The target was a UPF0489 domain-containing protein from Bacillota.

Target sequence: MTRTFTVPLFIIEEHHEAFFIWSYGYFNGFIRPFGNTLLHVDSHEDMGSTRLNASVDELADDLPAIYNYGYRELGIASFIIPAIYRGIINNYTYLCRYDAYCGKKIHQYVASWQSQGKYFETGEVKPLLRRRLESDNTQWGQYQFFSYQAIGITGQFITGQPLILDIDLDYFSCDNSLSSAKTKIEITEEAYLDFINNKYHPLRLMPAAAFSTGKEAERYYLYYTERQEEKDLKKVTADTIDKRINRFIDFLKNNNLKPGLINICRSRFSGYTPADQWKYIEDNLLAGLGTLYNLNITHINELEPFGEASIEKSV

Starting binder: MKKMYVDITPEKNEDDGSWDLFVKIKQKDGSIVNMHFKLKDEPEVKIQIKAFAKTFSDAEIRVR

Backbone model:
């Protein structure tokens, strides 16, 4: 029974909204401003890095500013690295769908030495500490350390506190969204022909990536995906969804997890959460979580006034 | 019409001599694509930089 432990839960649509939710969380004392543990439950790692137009270093520690920044600058796969760089998270665990997976814990850093908070470099901590990087102008106050690990559902998870439980509904059933245009890049006919006529094209040989090209009407495109096992991005039956939810709830219970906050990303607009399944998944996930915790649920649209508060103050 | 911009940033990882290659593309419609690759060595980085430059030859390309 969940009678003794209340958890604030936030329902969001696009995953980059979590960047604001985590800040809202530390402003309200649900988590700390620095050094939280993230358990990322998703079909995707979302550890991408984006080049930003507005520097994270210049982002005020102010909820209206952070709300608007997230929508203006961050993408659905590139919101976690900025949160690590800002110090909010220092321990990242990816819960992957390979049930018995147990990855190495890797101690890494995030820095922005060349761009002062507009794009980010990562690497392992030990080599960094052993020698200087080529750029001697680093001020060392512009980077953060973090731990990275990927585990499967049968793994042991030993959390630091406070814990952010970050759930994407697409963990439980993911549409085959490789047909989505999210990583579709227009190219010239010449580039297209160069690719299709050269089986040794360097982009075909890029490790950990899958490039392809195609023609749509009178336009030519480069398609980009990270190499992942295809079974992780498959729509499944309701029976499989139920099993995945039950195993996830058991994982939380067996590891005695007590999150400081939970956010649930619907991922409907991206197409990753199947349009005909998202409601079923959400309803059953919330019921399962309700067996462990007393949930205090807030939807992201209830927080829209933070965007307006910034406008109100400029009068 | 707006022009495509491609920023390519290679960075050496000092712990094992591997490289990070960051590629940011601002498309003509204003959308942004970010890619990140881990590459074995500098020759592989140079090959891939040339491949991106050729693939996006009509874009404004900056290599940092």
């Amino acid at each position: 029974m969940t009678r003794t432990f209340t958890v604030p839960l936030f329902i969001i649509e696009e995953h980059h909204e979590a960047f604001f939710i985590w800040s809202y969380g530390y402003f309200n004392g649900f988590i700390r401003p620095f050094g939280n543990t993230l358990l990322h439950v998703d079909s995707h790692e979302d550890m991408g890095s984006t080049r930003l137009n507005a520097s994270v270093d210049e982002l005020a520690d102010d909820l209206p500013a952070i709300y608007n920044y997230g929508y203006r600058e961050l993408g659905i796969a590139s919101f976690i690295i900025p949160a690590i760089y800002r110090g909010i998270i220092n321990n990242y665990t990816y819960l992957c769908r390979y049930d018995a997976y147990c990855g190495k814990k890797i101690h890494q850093y995030v820095a922005s030495w060349q761009s002062q908070g507009k794009y980010f470099e990562t690497g392992e901590v030990k080599p960094l500490l052993r020698r200087r990087l080529e750029s001697d102008n680093t001020q060392w106050g512009q980077y953060q350390f973090f731990s990275y690990q990927a585990i499967g559902i049968t793994g042991q998870f030993i959390t630091g506190q406070p814990l952010i439980l970050d759930i994407d509904l697409d963990y439980f059933s993911c549409d085959n969204s490789l047909s989505s245009a999210k990583t579709k890049i227009e190219i010239t006919e010449e580039a297209y022909l160069d690719f299709i006529n050269n089986k040794y094209h360097p982009l075909r040989l890029m490790p950990a990536a899958a490039f392809s090209t195609g023609k749509e009407a009178e336009r030519y495109y480069l398609y980009y995906t990270e190499r992942q096992e295809e079974k992780d991005l498959k729509k499944v039956t309701a029976d499989t969804i139920d099993k995945r939810i039950n195993r996830f709830i058991d994982f939380l219970k067996n590891n005695n997890l007590k999150p400081g906050l939970i956010n649930i990303c619907r991922s409907r607009f991206s197409g990753y959460t199947p349009a005909d399944q998202w409601k079923y998944i959400e309803d059953n996930l919330l019921a399962g979580l309700g067996t462990l915790y007393n949930l205090n649920i807030t939807h992201i649209n209830e927080l829209e006034p933070f965007g307006e508060a910034s406008i109100e103050k400029s009068v | 019409m707006k022009k495509m911009y491609v920023d390519i940033t290679p960075e050496k990882n000092e712990d094992d001599g591997s490289w990070d290659l960051f590629v940011k593309i601002k498309q003509k419609d204003g959308s942004i694509v970010n890619m990140h690759f881990k590459l074995k060595d500098e020759p592989e980085v140079k090959i891939q930089i040339k491949a991106f430059a050729k693939t996006f030859s009509d874009a404004e390309i900056r290599v940092r």

All structures, and all judgments of stronger, weaker or unchanged binding, were computed rather than measured.

## Variant 1: K24R and N34D

In the starting binder, K24 on strand 2 grazed the target's N53, and N34 on strand 3 grazed its T50. Together, K24R and N34D were predicted to be harmless but no improvement, so the starting design remained the baseline. The arginine formed a salt bridge with target E73, while the aspartate only brushed target T50 and Y224. The new ion pair may have done little more than repay the cost of displacing water.

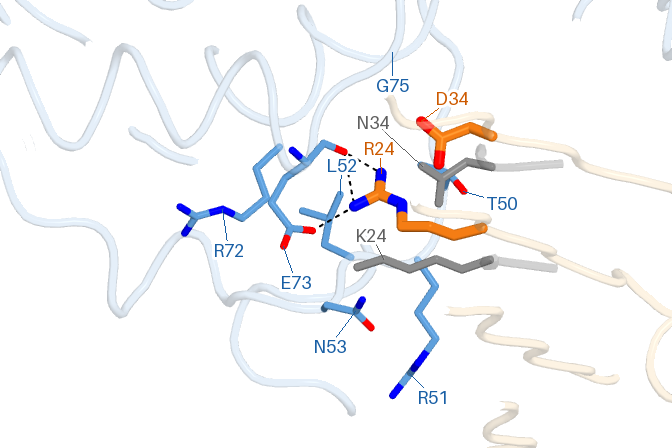
K24R and N34D near target T50, N53 and E73, with old side chains gray, new ones orange and target residues blue. Only one of the repeated predictions is pictured each time, with dashes for its possible hydrogen bonds; only those that persist from model to model count as bonds in the text.

## Variant 2: D20E and M35E

D20E lengthened a strand 2 residue with no stable partner, and M35E replaced a strand 3 methionine resting against target F211 and Y224. Predicted affinity fell, and neither substitution was kept. The variant could not be placed reliably on the target, plausibly because a carboxylate is costly to bury against aromatic rings.

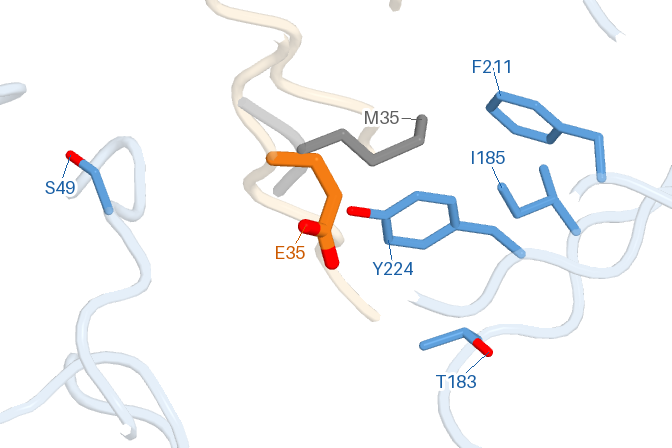
M35E laid onto the earlier pose, near target I185, F211 and Y224.

## Variant 3: L39F and I47A

L39F enlarged a strand 3 residue touching target P207, while I47A shortened a helix residue touching target P202. The pair was computed to be unfavorable and was dropped. No dependable binding arrangement emerged. The ring may have crowded one proline, or the alanine may have left the other uncovered.

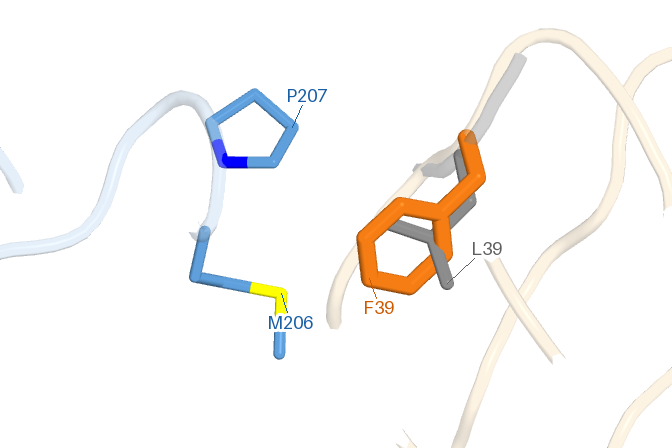
L39F laid onto the earlier pose, beside target M206 and P207.

## Variant 4: A51F and K54Y

On the binder's helix, A51 sat against target P202 and L203, and K54 formed a salt bridge with target D194. With A51F and K54Y, predicted affinity fell sharply, and the baseline stood. The bound position was uncertain, but tyrosine could not have preserved the ion pair, and phenylalanine probably overfilled a space suited to a methyl group.

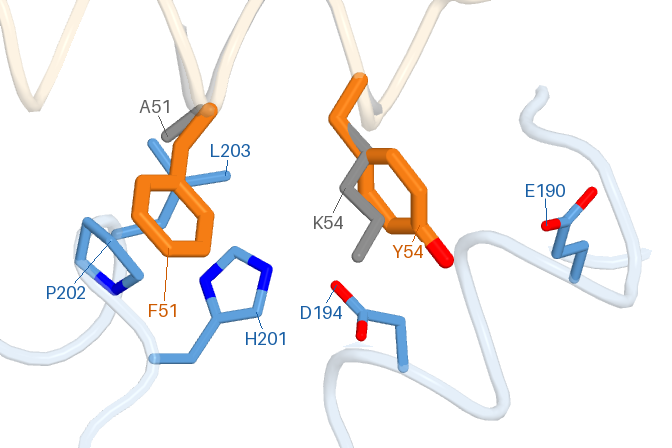
A51F and K54Y laid onto the earlier pose, near target D194, P202 and L203.

## Variant 5: E11W and T55M

E11W altered a strand 1 residue with no lasting target contact, and T55M a helix residue that leaned on target L203. The combination was predicted to be helpful and became the baseline.

The binder shifted on the target. Its methionine reached a hydrophobic cluster of target I187, F195, L203 and L222, while its tryptophan lay against target K126 and R130. Nearby, binder T9 met target P127, and the binder's P10 backbone and N13 hydrogen-bonded to target R130 and K126, respectively. A flexible nonpolar chain probably filled the cluster better than threonine, and an indole suits the long stems of basic residues. Either substitution, or both, could explain the gain.

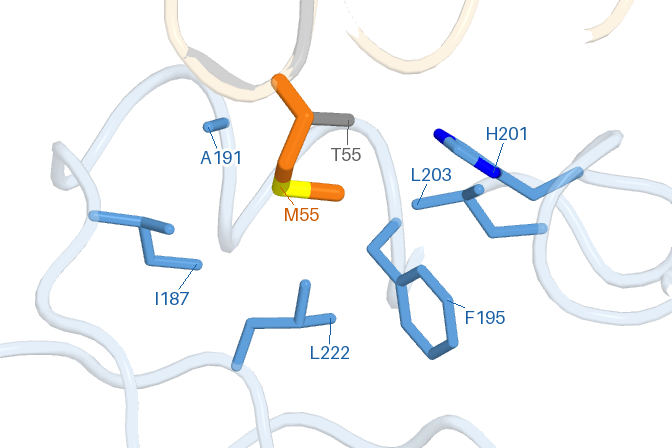
T55M among target I187, F195, L203 and L222, with the old binder laid onto the new pose.

## Variant 6: K24L and F56V

In the shifted complex, binder K24 paired with target E121 and hydrogen-bonded to target Y109 and the T122 backbone, though it lay near the like charge of target R131. The binder's loop residue F56 covered target I185, I187 and L222. K24L with F56V was computed to be strongly unfavorable and was discarded. Leucine merely skimmed target T122, and valine hardly reached target I185 and I187. Losing a polar network and a hydrophobic anchor at once likely accounted for the drop.

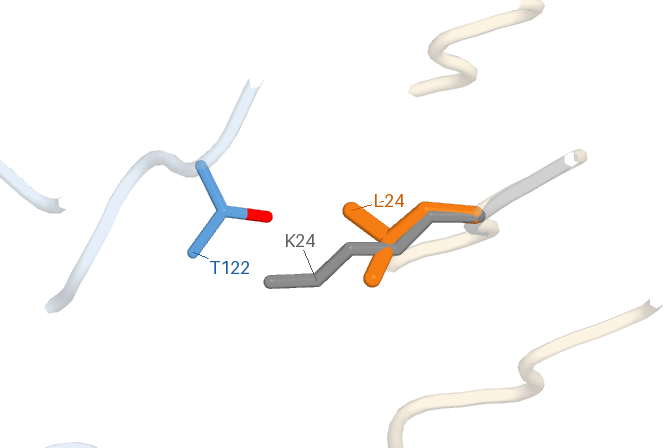
K24L beside target T122, with the old binder laid onto the new pose.

## Variant 7: F22Y and K24R

F22Y added a hydroxyl to a strand 2 ring lying against target E124, K126 and P127, and K24R replaced the lysine paired with target E121. Predicted affinity rose, and both substitutions were carried forward.

Tyrosine kept the ring's partners. Arginine preserved the salt bridge and settled against target R131 despite their like charges, as flat guanidinium groups can. On strand 3, the binder's I32 backbone and N34 gained hydrogen bonds to target Y119 and E121, respectively, although other hydrogen bonds were lost. K24R had brought no gain in variant 1, with different neighbors and a different companion substitution, so its own share remained uncertain.

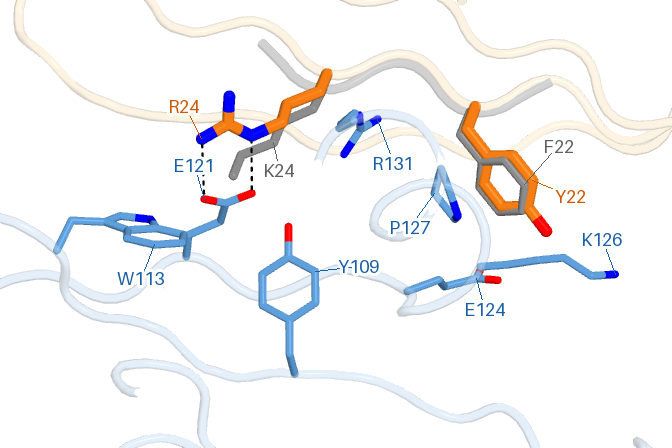
F22Y and K24R with target E121, E124, K126, P127 and R131.

## Variant 8: Y22H and H36F

Y22H shrank the ring beside target E124, K126 and P127, while H36F replaced a strand 3 histidine hydrogen-bonded to target E124. These substitutions were predicted to be very harmful and were not retained. The binder moved, bringing H22 to target Y101 and F36 to target C96 and Y98, and strand 1 lost contacts with target K126 and R130. Phenylalanine's inability to make the histidine's hydrogen bond may have helped unseat it.

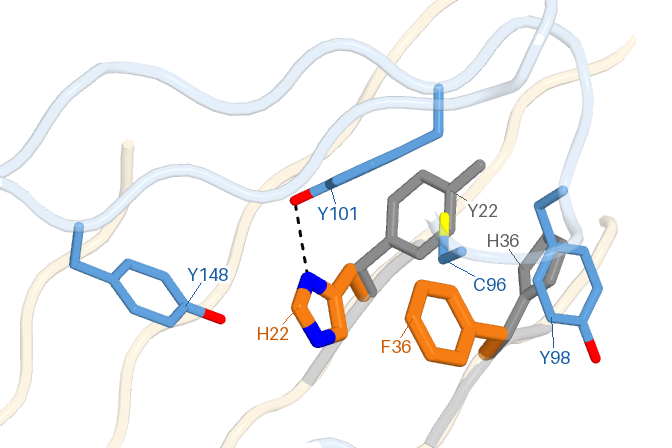
Y22H and H36F near target C96, Y98 and Y101, with the old binder laid onto the new pose.

## Variant 9: Y22E and F52Y

Y22E exchanged the same strand 2 ring for an acid, and F52Y modified a helix residue nestled against target L203, M206 and F211. Predicted affinity fell steeply, leaving the baseline unchanged. Glutamate gained a salt bridge with target R131 and a hydrogen bond to the target's E124 backbone, but tyrosine lost target M206, and binder W11 left target R130. The new polar bonds apparently could not offset the missing ring, a hydroxyl in a nonpolar patch, or both.

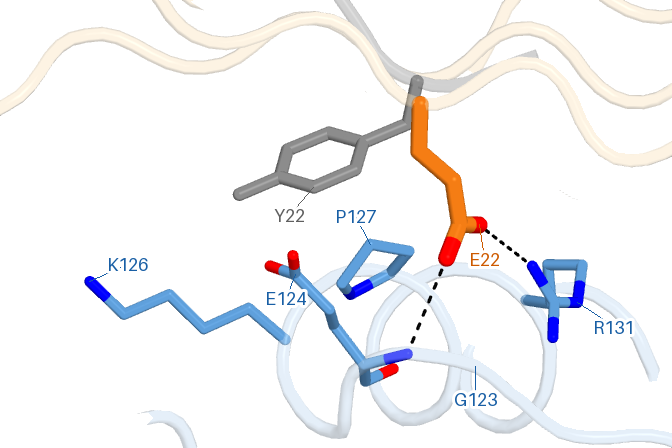
Y22E with target E124, K126, P127 and R131.

## Variant 10: F37I and D58L

Binder F37, on strand 3, spanned target M206, A209, F211 and Y224, and loop residue D58 touched target T188. F37I with D58L was computed to be unfavorable and was set aside. Leucine still met target T188, but isoleucine lost target A209 and Y224, suggesting that a smaller, branched side chain could not cover this broad patch.

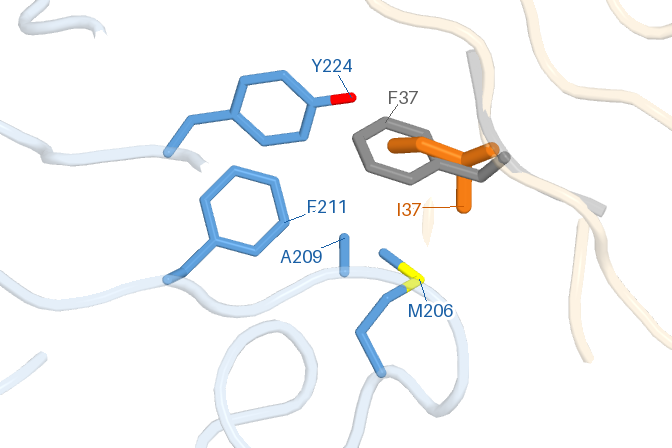
F37I with target M206, A209, F211 and Y224.

## Variant 11: M35W and E44A

M35W enlarged the strand 3 residue against target F211 and Y224, and E44A trimmed a helix residue in glancing contact with target P207. The variant was computed to be favorable and became the baseline. Tryptophan retained both aromatic partners and added target I185 and L222, whereas alanine made no stable contact. Fuller hydrophobic packing was the likely cause, consistent with the setback when glutamate occupied position 35, although M35W was never tested alone.

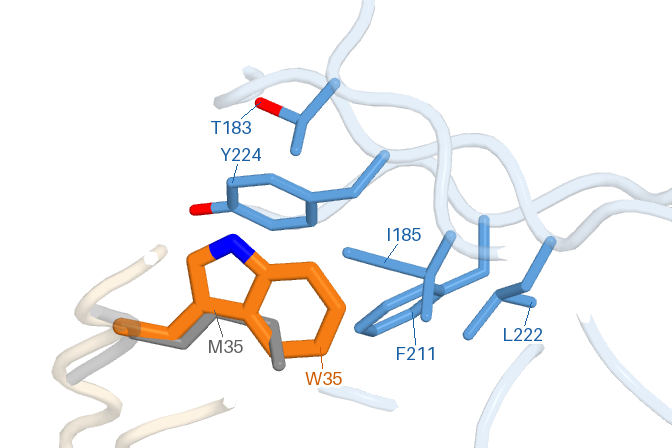
M35W with target I185, F211, L222 and Y224.

## Variant 12: K38R and L39M

On the binder's strand 3, K38 brushed target P207, and L39 rested on target M206 and P207. Predicted affinity held about level with K38R and L39M, and the baseline was kept. Arginine stayed peripheral, and methionine retained only target M206. Position 39 seemed to tolerate another nonpolar chain of similar volume.

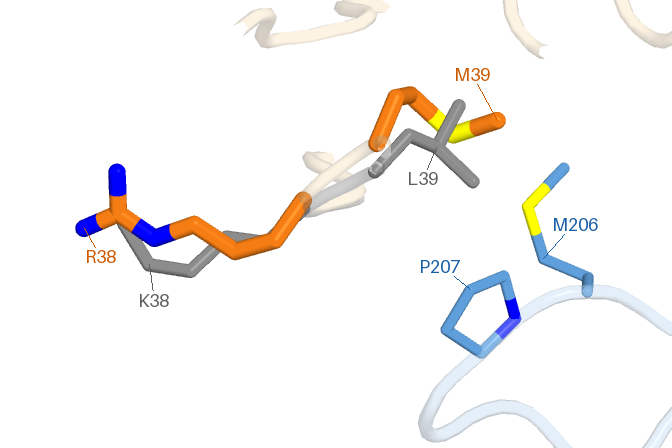
K38R and L39M beside target M206 and P207.

## Variant 13: I32Y and F56H

I32Y changed a strand 3 residue that touched target E121 and hydrogen-bonded through its backbone to target Y119. F56H changed the loop ring covering target I185, I187 and L222. The pair was predicted to be severely harmful and was rejected. No trustworthy complex was available to explain this. Polar histidine probably suited the aliphatic patch poorly, though the bulkier tyrosine may also have interfered.

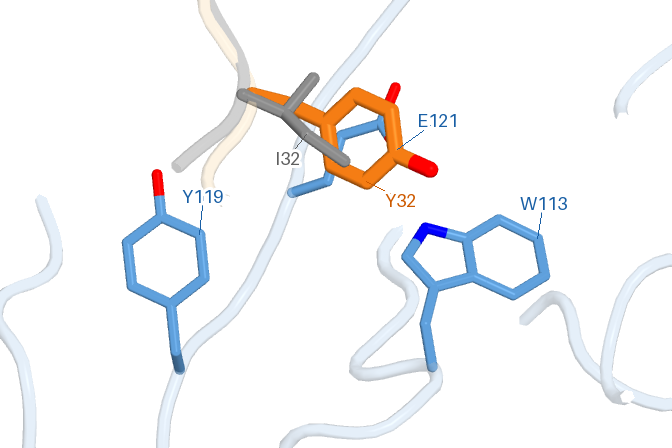
I32Y laid onto the earlier pose, near target W113, Y119 and E121.

## Variant 14: F37L and L39V

F37L and L39V reduced two strand 3 side chains that together covered target M206, P207, A209, F211 and Y224. A large fall in predicted affinity followed, and neither was adopted. Leucine lost target A209, valine scarcely reached target M206, and binder F52 also parted from that methionine. As in variant 10, smaller side chains probably left the surface underfilled.

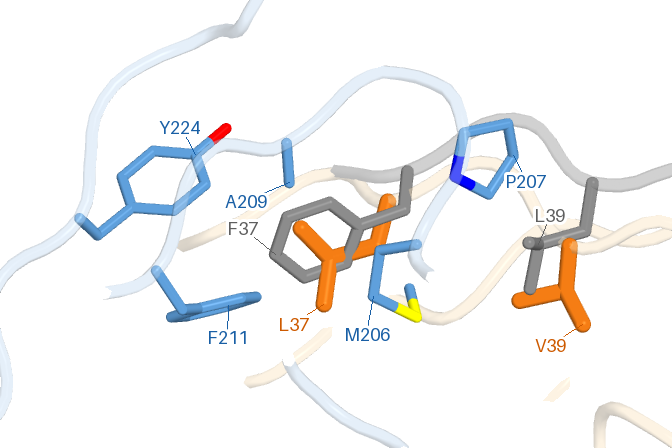
F37L and L39V with target M206, P207, A209, F211 and Y224.

## The resulting design

The best design was variant 11, which carried E11W, F22Y, K24R, M35W, E44A and T55M. Its predicted affinity was far above that of the starting binder.

Final binder: MKKMYVDITPWKNEDDGSWDLYVRIKQKDGSIVNWHFKLKDEPAVKIQIKAFAKMFSDAEIRVR

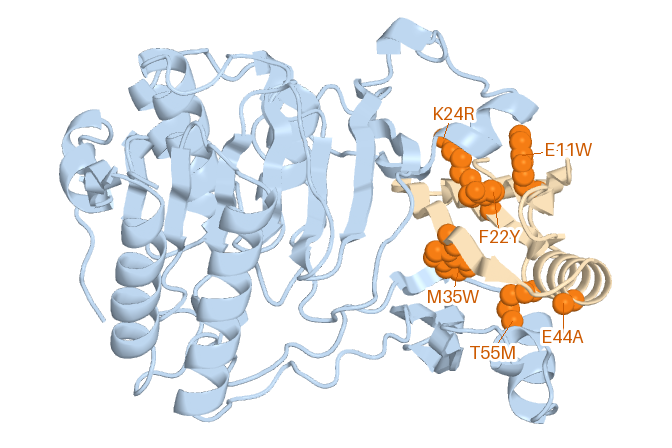
The final complex, with the target pale blue, the binder pale orange and side chains that differ from the start shown as orange spheres.

The predictions favored generous nonpolar coverage of the target surface around I185, L203, M206, F211, L222 and Y224. The binder supplied this with aromatic W35, F37, F52 and F56 and flexible M55, bordered by leucine or methionine at 39, isoleucine at 47 and a small residue at 51.

Along the target's stretch from E121 to R131, they favored binder rings at 11 and 22, arginine at 24, and hydrogen-bonding side chains at 34 and 36. Elsewhere, binder K54 complemented target D194.

Because substitutions came in pairs, these preferences were inferences. The changes to avoid appeared to be putting charged or polar groups into the hydrophobic patch, shrinking its aromatic anchors, crowding position 51, and trading established packing for an extra salt bridge.